Scientist: The target is the bacterial ribonuclease VapC: MLVIDASALVLAVVDTTSRGAAVRQQLLSGVAAPHLVDAECGQALRGLVHRGVLPADRAATSLAAARDLVVQRYPVAPLQSRAWELRDNLSFYNATYVALAEVLDARLLTADRRLATAPGPECPIDLA

The starting nanobody, numbered sequentially along its chain, is: EVQLVESGGGLVQAGGSLRLSCVASGILVRDEVLAWYRQPPGNERDWVATIGFGRTLYADSVKGRFTVSRDNAKNTLYLQMNSLEPEDTATYYCWDLGLNIWGQGTLVTVSS

Backbone model:
């Protein structure tokens, strides 16, 4: 079972290099995430458009692809207490992904090096 | 069709114990992330516990008194409630997080 955060998901749908290909290979069995992943992914893609990194029509296609790569979504509210416990070492958004991975007994895939090395998580974390 | 059916509620004295059941059909409890919620009379639903395949999470108000478990052979989620207090009086619901499906609830009344 693999949980993905928005950073790795954006990498999977945007990056055309071997790095992006390697991430996409890890997602072939499908991935899970909290519902908030959709909003975070949209915000990240919006940012790429505003900075001129990605054309708007390409970002829209990438957003739809990201939506379809996540095969199971979970609500945040019943994960909130564990995410709160992690607040001193992680942003609350990152803590939510960790809490889901811990409940699922799953690995977490992220492109965020600080999350990958942070103390507190009790799930394995892979750096994309 | 997916259904969750809670049972085991009733009247119990403070300090007592009660075990609630949530029987699933149309899904396997072994494959789901499930939660218990409760709704005290006249109040909103409150989160009680979340169970998946790894770490189980509990609300602070029930830690040490309540235990969630499941019996995959009976396709049933349990809530064992010990050291019950009048504040535990509520209708208890099970919820499948991934499918967003609720049971109909079972009433627990804890008298002093």
């Amino acid at each position: 079972m693999l949980v993905i955060d928005a950073s790795a998901l954006v990498l999977a749908v945007v990056d055309t290099t071997s790095r992006g290909a390697a991430v996409r290979q890890q997602l072939l069995s499908g991935v899970a995430a909290p519902h908030l992943v959709d909003a975070e992914c949209g915000q990240a893609l919006r940012g790429l458009v505003h900075r001129g990194v990605l054309p708007a029509d390409r970002a829209a296609t990438s957003l739809a692809a990201a939506r379809d790569l996540v095969v199971q979504r979970y609500p945040v509210a019943p994960l909130q207490s564990r995410a709160w416990e992690l607040r001193d070492n992680l942003s609350f958004y990152n803590a939510t992904y960790v809490a889901l991975a811990e409940v699922l007994d799953a690995r977490l895939l992220t492109a965020d090096r600080r999350l990958a090395t942070a103390p507190g998580p009790e799930c394995p974390i892979d750096l994309a | 069709e997916v259904q969750l059916v809670e049972s085991g509620g009733g009247l119990v004295q403070a300090g007592g114990s009660l075990r609630l059941s949530c029987v699933a059909s149309g899904i396997l409890v072994r494959d789901e992330v499930l939660a218990w919620y409760r709704q005290p009379p006249g109040n909103e639903r409150d989160w009680v516990a979340t169970i998946g395949f790894g770490r189980t999470l509990y609300a602070d108000s029930v830690k040490g008194r309540f235990t969630v478990s499941r019996d995959n052979a009976k396709n049933t989620l349990y809530l064992q409630m010990n050291s019950l207090e009048p504040e535990d009086t509520a209708t208890y619901y099970c919820w499948d997080l991934g499918l967003n499906i609720w049971g109909q609830g079972t009433l627990v009344t804890v008298s002093s």

Colleague: All structures and binding outcomes here are computed predictions, not measurements.

Scientist: The first candidate has R to L at position 55 and L to K at position 57, in CDR2. R55 forms salt bridges with the target's E85 and E122, lies against R82 and E102, and makes a backbone hydrogen bond with E102. L57 touches the target's L79, R82 and V103. Do these edits sacrifice predicted binding strength?

Colleague: Yes, a great deal, and no reliable pose emerges. Losing the salt bridges could explain it, as could placing lysine beside hydrophobic residues and the target's positive R82.

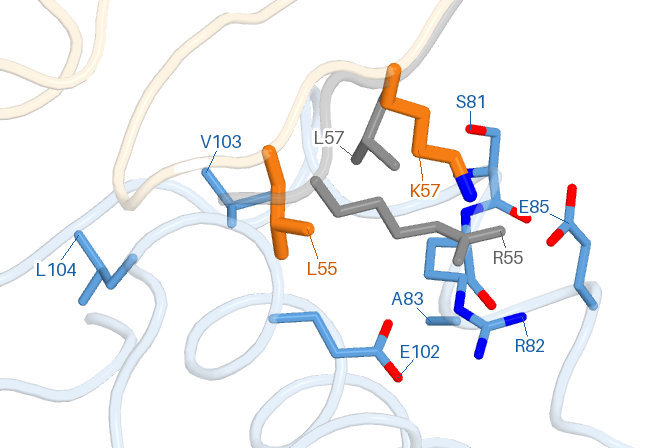
R to L at position 55 and L to K at position 57 on the parent's pose, with old side chains gray, new ones orange, and target residues including R82, E85 and V103 blue. In every panel, a dashed line is a polar contact in that particular model; the discussion ignores those that don't recur across predictions.

Scientist: The binder's V33, in CDR1, rests on the target's Y74. Tell me whether V to M at position 33 with R to W at position 55 affects binding.

Colleague: It seems to: predicted binding weakens sharply, leaving the pose uncertain. Tryptophan cannot form salt bridges, and methionine may be too long.

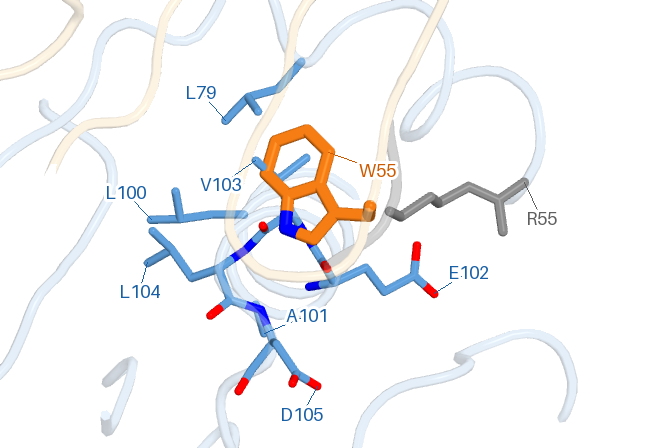
R to W at position 55, overlaid near target E102 and V103.

Scientist: The binder's L28, in CDR1, has no steady target contact, while the backbone of G98, in CDR3, hydrogen-bonds to the target's Q72. Could you tell me whether L to N at position 28 with G to A at position 98 improves affinity?

Colleague: Yes, predicted affinity improves, and this becomes the parent sequence. N28 makes no steady contact either, while A98 trades the hydrogen bond for packing against the target's Q72 and Y74. Its methyl group may fill a small gap, though neither edit is tested alone.

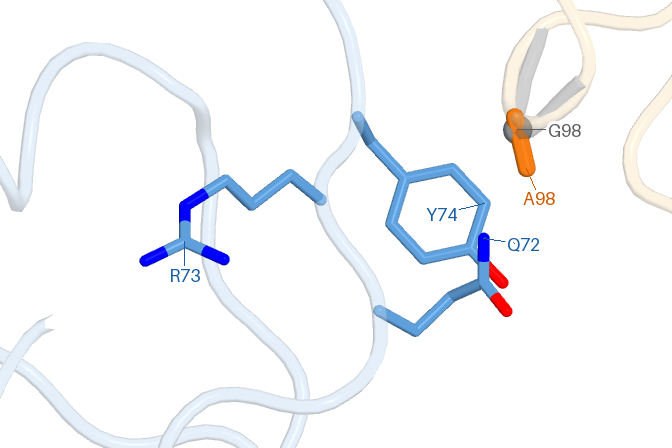
G to A at position 98, beside target Q72 and Y74.

Scientist: The binder's L97, in CDR3, lies against the target's P75 and P78. True or false: V to T at position 33 with L to F at position 97 loosens binding relative to the parent sequence.

Colleague: True, it is predicted to bind far less tightly, with no dependable pose. Threonine's hydroxyl may suit a hydrophobic contact poorly, and phenylalanine may crowd the prolines.

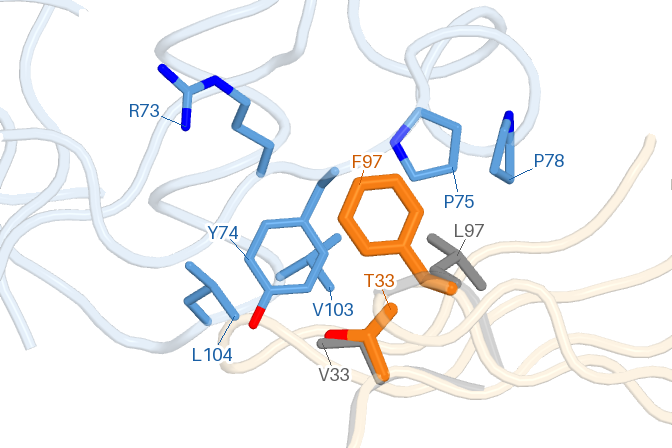
V to T at position 33 and L to F at position 97, overlaid near target Y74, P75 and P78.

Scientist: Suppose we introduce V to D at position 33 and R to K at position 55. What happens to binding?

Colleague: Predicted binding decreases steeply, and the pose is unresolved. Aspartate may bury a charge against the target's Y74, while lysine, though positive, lacks arginine's reach and branched hydrogen-bonding tip.

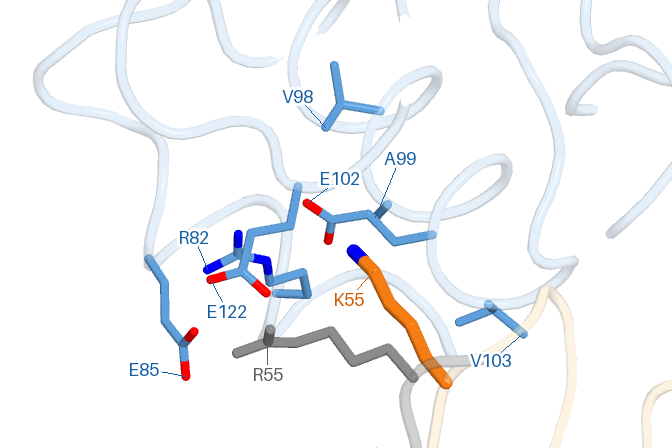
R to K at position 55, overlaid near target E85, E102 and E122.

Scientist: The binder's G54 shares a backbone hydrogen bond with the target's V103. Does G to H at position 54 with A to M at position 98 sacrifice strength?

Colleague: Yes, much predicted strength is lost. The new contacts are uncertain, but either larger side chain might hold the backbones apart.

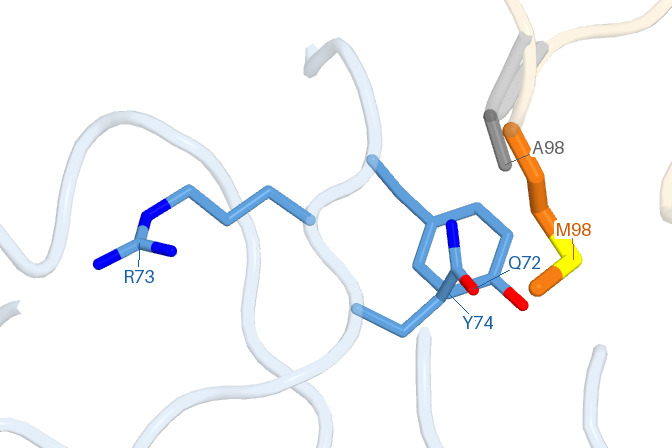
A to M at position 98, overlaid near target Q72 and Y74.

Scientist: Tell me whether G to A at position 54 with L to R at position 97 affects binding.

Colleague: It seems to: modelled binding weakens greatly, and the pose changes. A54 has no steady contact, while R97 hydrogen-bonds to the backbone of the target's L27 and touches its L69. Arginine may be a poor partner for the proline patch.

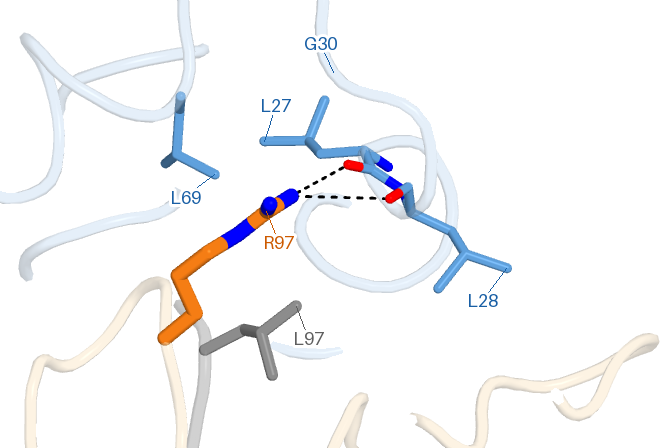
L to R at position 97 near target L27 and L69, with the parent laid onto the new pose.

Scientist: Would G to N at position 54 with A to F at position 98 improve affinity?

Colleague: No, predicted affinity drops heavily, without a clear pose. Again, both edits add bulk where space may be scarce.

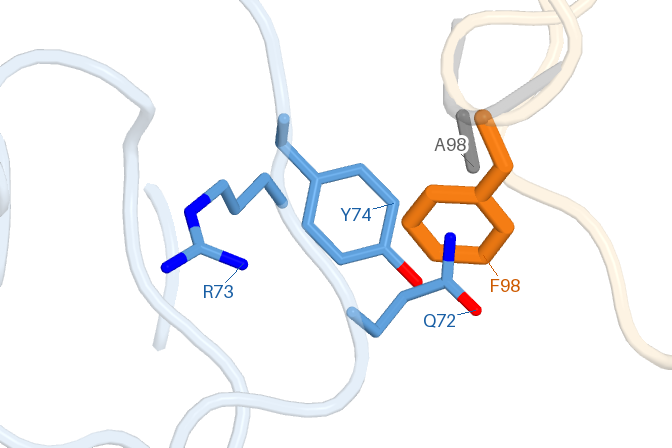
A to F at position 98, overlaid near target Q72 and Y74.

Scientist: The binder's G52 only grazes the target's V103. True or false: G to N at position 52 with L to A at position 57 loosens binding.

Colleague: True, predicted binding is far weaker, with no settled placement. Alanine probably gives up leucine's hydrophobic packing, and asparagine may distort CDR2.

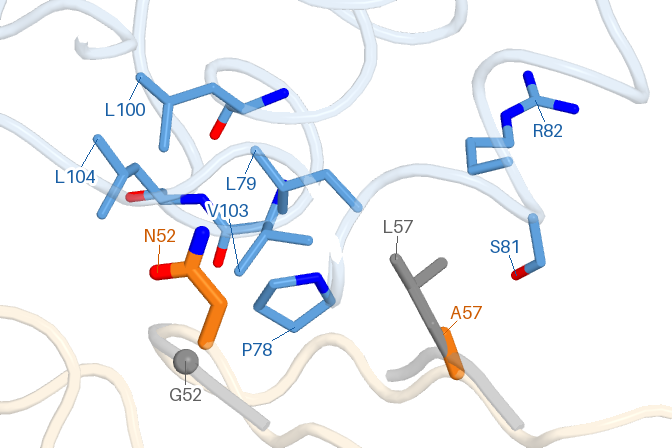
G to N at position 52 and L to A at position 57, overlaid near target L79, R82 and V103.

Scientist: What happens with L to Y at both positions 57 and 97?

Colleague: Computed binding decreases sharply, and no pose is trustworthy. Flat, polar-tipped rings may fit poorly where the leucines sat.

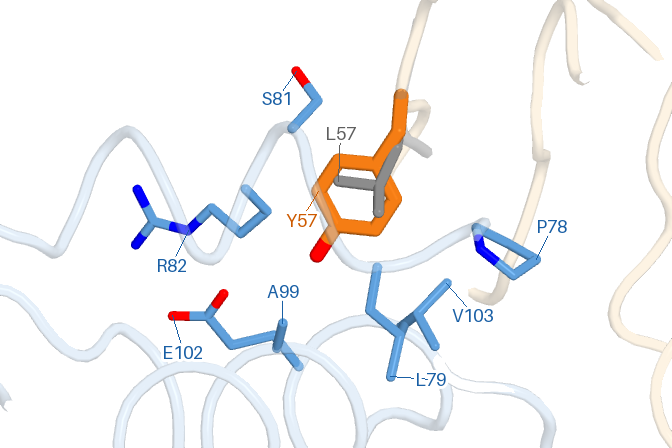
L to Y at position 57, near target L79, R82 and V103.

Scientist: The binder's F53 leans on the target's L104 and makes a backbone hydrogen bond with its V103. Does G to R at position 52 with F to D at position 53 sacrifice strength?

Colleague: Yes, the predicted loss is large. The pose is uncertain, but two charges beside this hydrophobic patch are plausibly costly.

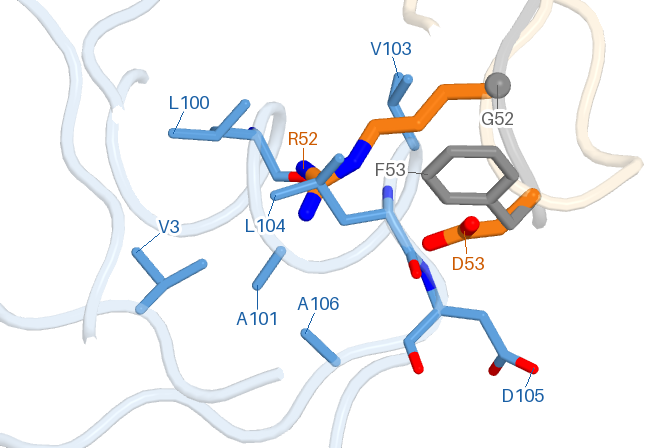
G to R at position 52 and F to D at position 53, overlaid near target V103 and L104.

Scientist: The binder's Y58 just brushes the target's S81. Tell me whether L to A at position 57 with Y to E at position 58 affects binding.

Colleague: It seems to: predicted binding weakens drastically, with no firm pose. Lost leucine packing is again a suspect, though the glutamate may contribute.

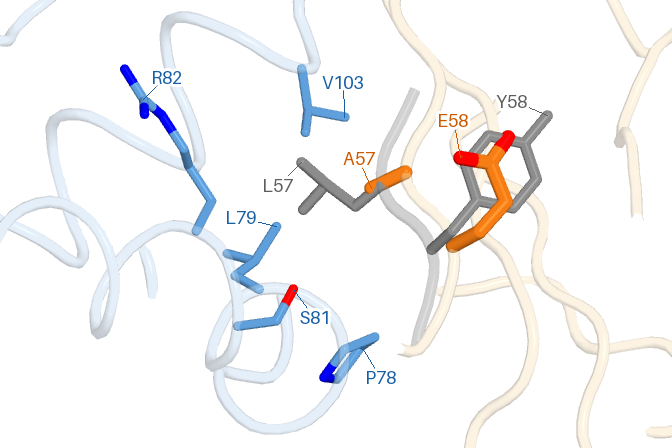
L to A at position 57 and Y to E at position 58, overlaid near target L79, S81 and R82.

Scientist: Could you tell me whether V to T at position 33 with G to F at position 54 improves affinity?

Colleague: No, expected affinity drops a long way, and the contacts are unresolved. A ring replacing glycine may disrupt backbone pairing with the target's V103, while threonine makes the neighbouring hydrophobic contact more polar.

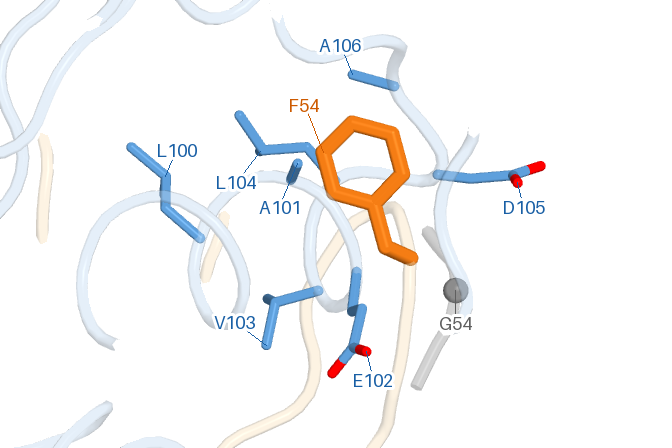
G to F at position 54, overlaid near target V103 and D105.

Scientist: True or false: G to S at position 52 with F to I at position 53 loosens binding.

Colleague: True, it is predicted to bind far less tightly. No reliable contacts explain why such modest edits cost so much, though the loop may need glycine's flexibility at 52.

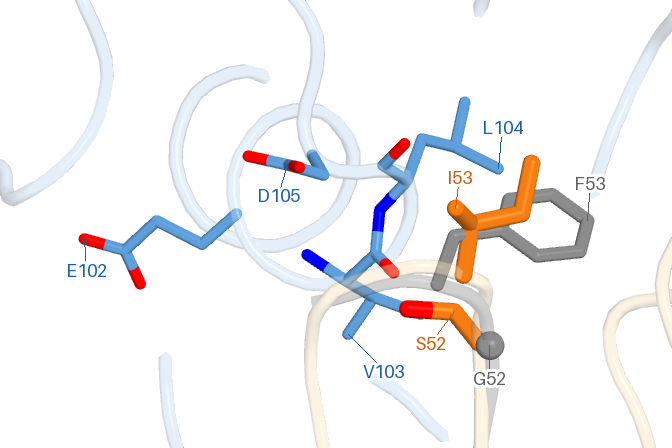
G to S at position 52 and F to I at position 53, overlaid near target V103 and L104.

Scientist: What happens with F to W at position 53 and L to R at position 57?

Colleague: Predicted binding decreases greatly, leaving no convincing pose. Arginine may repel the target's R82, and tryptophan may be too bulky.

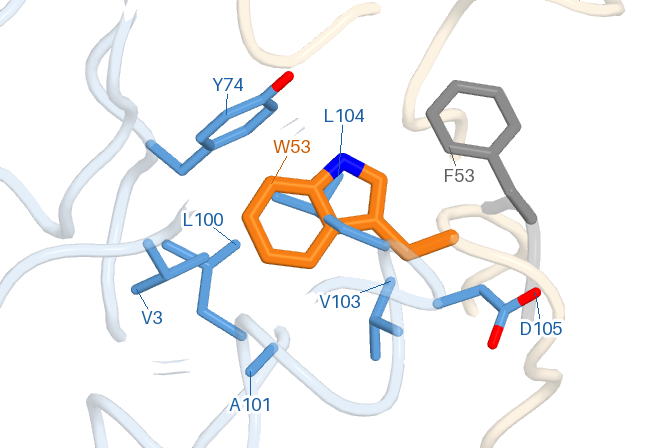
F to W at position 53, overlaid near target Y74, V103 and L104.

Scientist: Does F to L at position 53 with R to E at position 55 sacrifice strength?

Colleague: Yes, modelled strength falls steeply, and the placement is unclear. Glutamate would probably repel the target's E85 and E122, which arginine attracted.

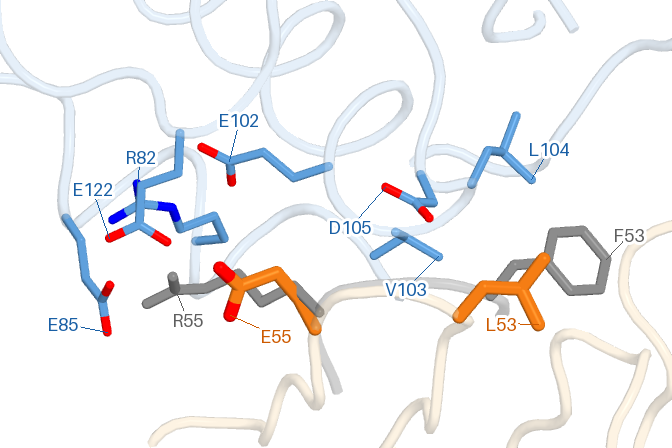
F to L at position 53 and R to E at position 55, near target E85, L104 and E122.

Scientist: The binder's T50 hydrogen-bonds to the backbone of the target's P78. Tell me whether T to I at position 50 with G to S at position 54 affects binding.

Colleague: It seems to: predicted binding weakens severely, without a dependable pose. Isoleucine lacks threonine's hydroxyl, and even serine may be too large at 54.

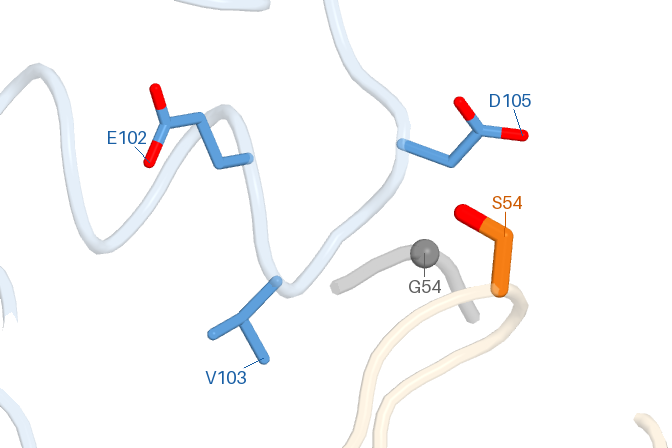
G to S at position 54, near target E102, V103 and D105.

Scientist: The binder's D31, in CDR1, makes no lasting target contact. Would D to I at position 31 with F to P at position 53 improve affinity?

Colleague: Yes, predicted affinity improves greatly, and both edits join the parent sequence. I31 has no lasting contact either. P53 still touches the target's L104 but loses the hydrogen bond to V103, and the binder's V33 now reaches L104 too. Proline may stiffen CDR2 in a shape that lets V33 approach, although I31 could share the credit.

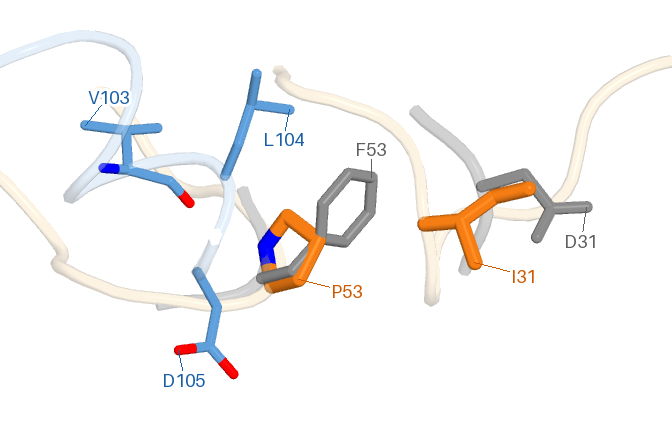
D to I at position 31 and F to P at position 53, with target V103, L104 and D105.

Scientist: True or false: P to R at position 53 with A to G at position 98, replacing the residues against the target's L104, Q72 and Y74, loosens binding relative to this parent sequence.

Colleague: True, it is predicted to bind less tightly. R53 regains the backbone hydrogen bond to the target's V103, and G98 the one to Q72, but both positions lose their packing. That suggests snug packing or loop rigidity outweighs those bonds.

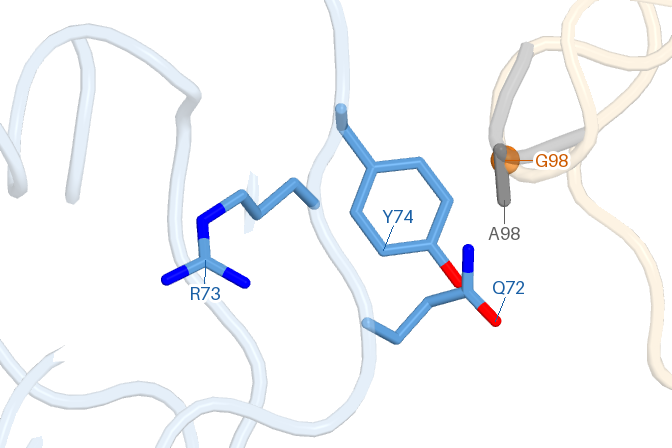
A to G at position 98, beside target Q72 and Y74.

Scientist: Which candidate is best overall?

Colleague: The one carrying N28, I31, P53 and A98, with a confidently modelled interface and far better predicted binding than the start: EVQLVESGGGLVQAGGSLRLSCVASGINVRIEVLAWYRQPPGNERDWVATIGPGRTLYADSVKGRFTVSRDNAKNTLYLQMNSLEPEDTATYYCWDLALNIWGQGTLVTVSS

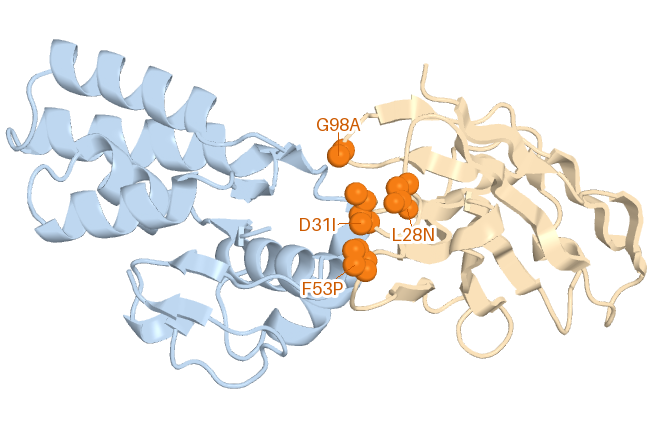
The final complex, with the target pale blue, the binder pale orange, and side chains that differ from the start as orange spheres.

Scientist: What does this target want from a binder?

Colleague: The predictions favor closely fitted hydrophobic side chains: V33 against the target's Y74, V103 and L104, P53 against its L104, L57 against its L79, R82 and V103, and a small A98 against its Q72 and Y74. The binder's W95 and L97 cover the target's P75 and P78, while W47 meets its P78 and S81.

For polar contacts, they favor keeping the binder's T50 and G54, hydrogen-bonded to the target backbone, and R55, paired with the target's E85 and E122. The binder's K63 adds another salt bridge to E85.

They disfavor replacing the binder's G52, G54 or R55, adding polarity or changing size at 33, 57 and 97, and placing bulk at 98. Because every candidate changes two residues, each single-position preference remains an inference.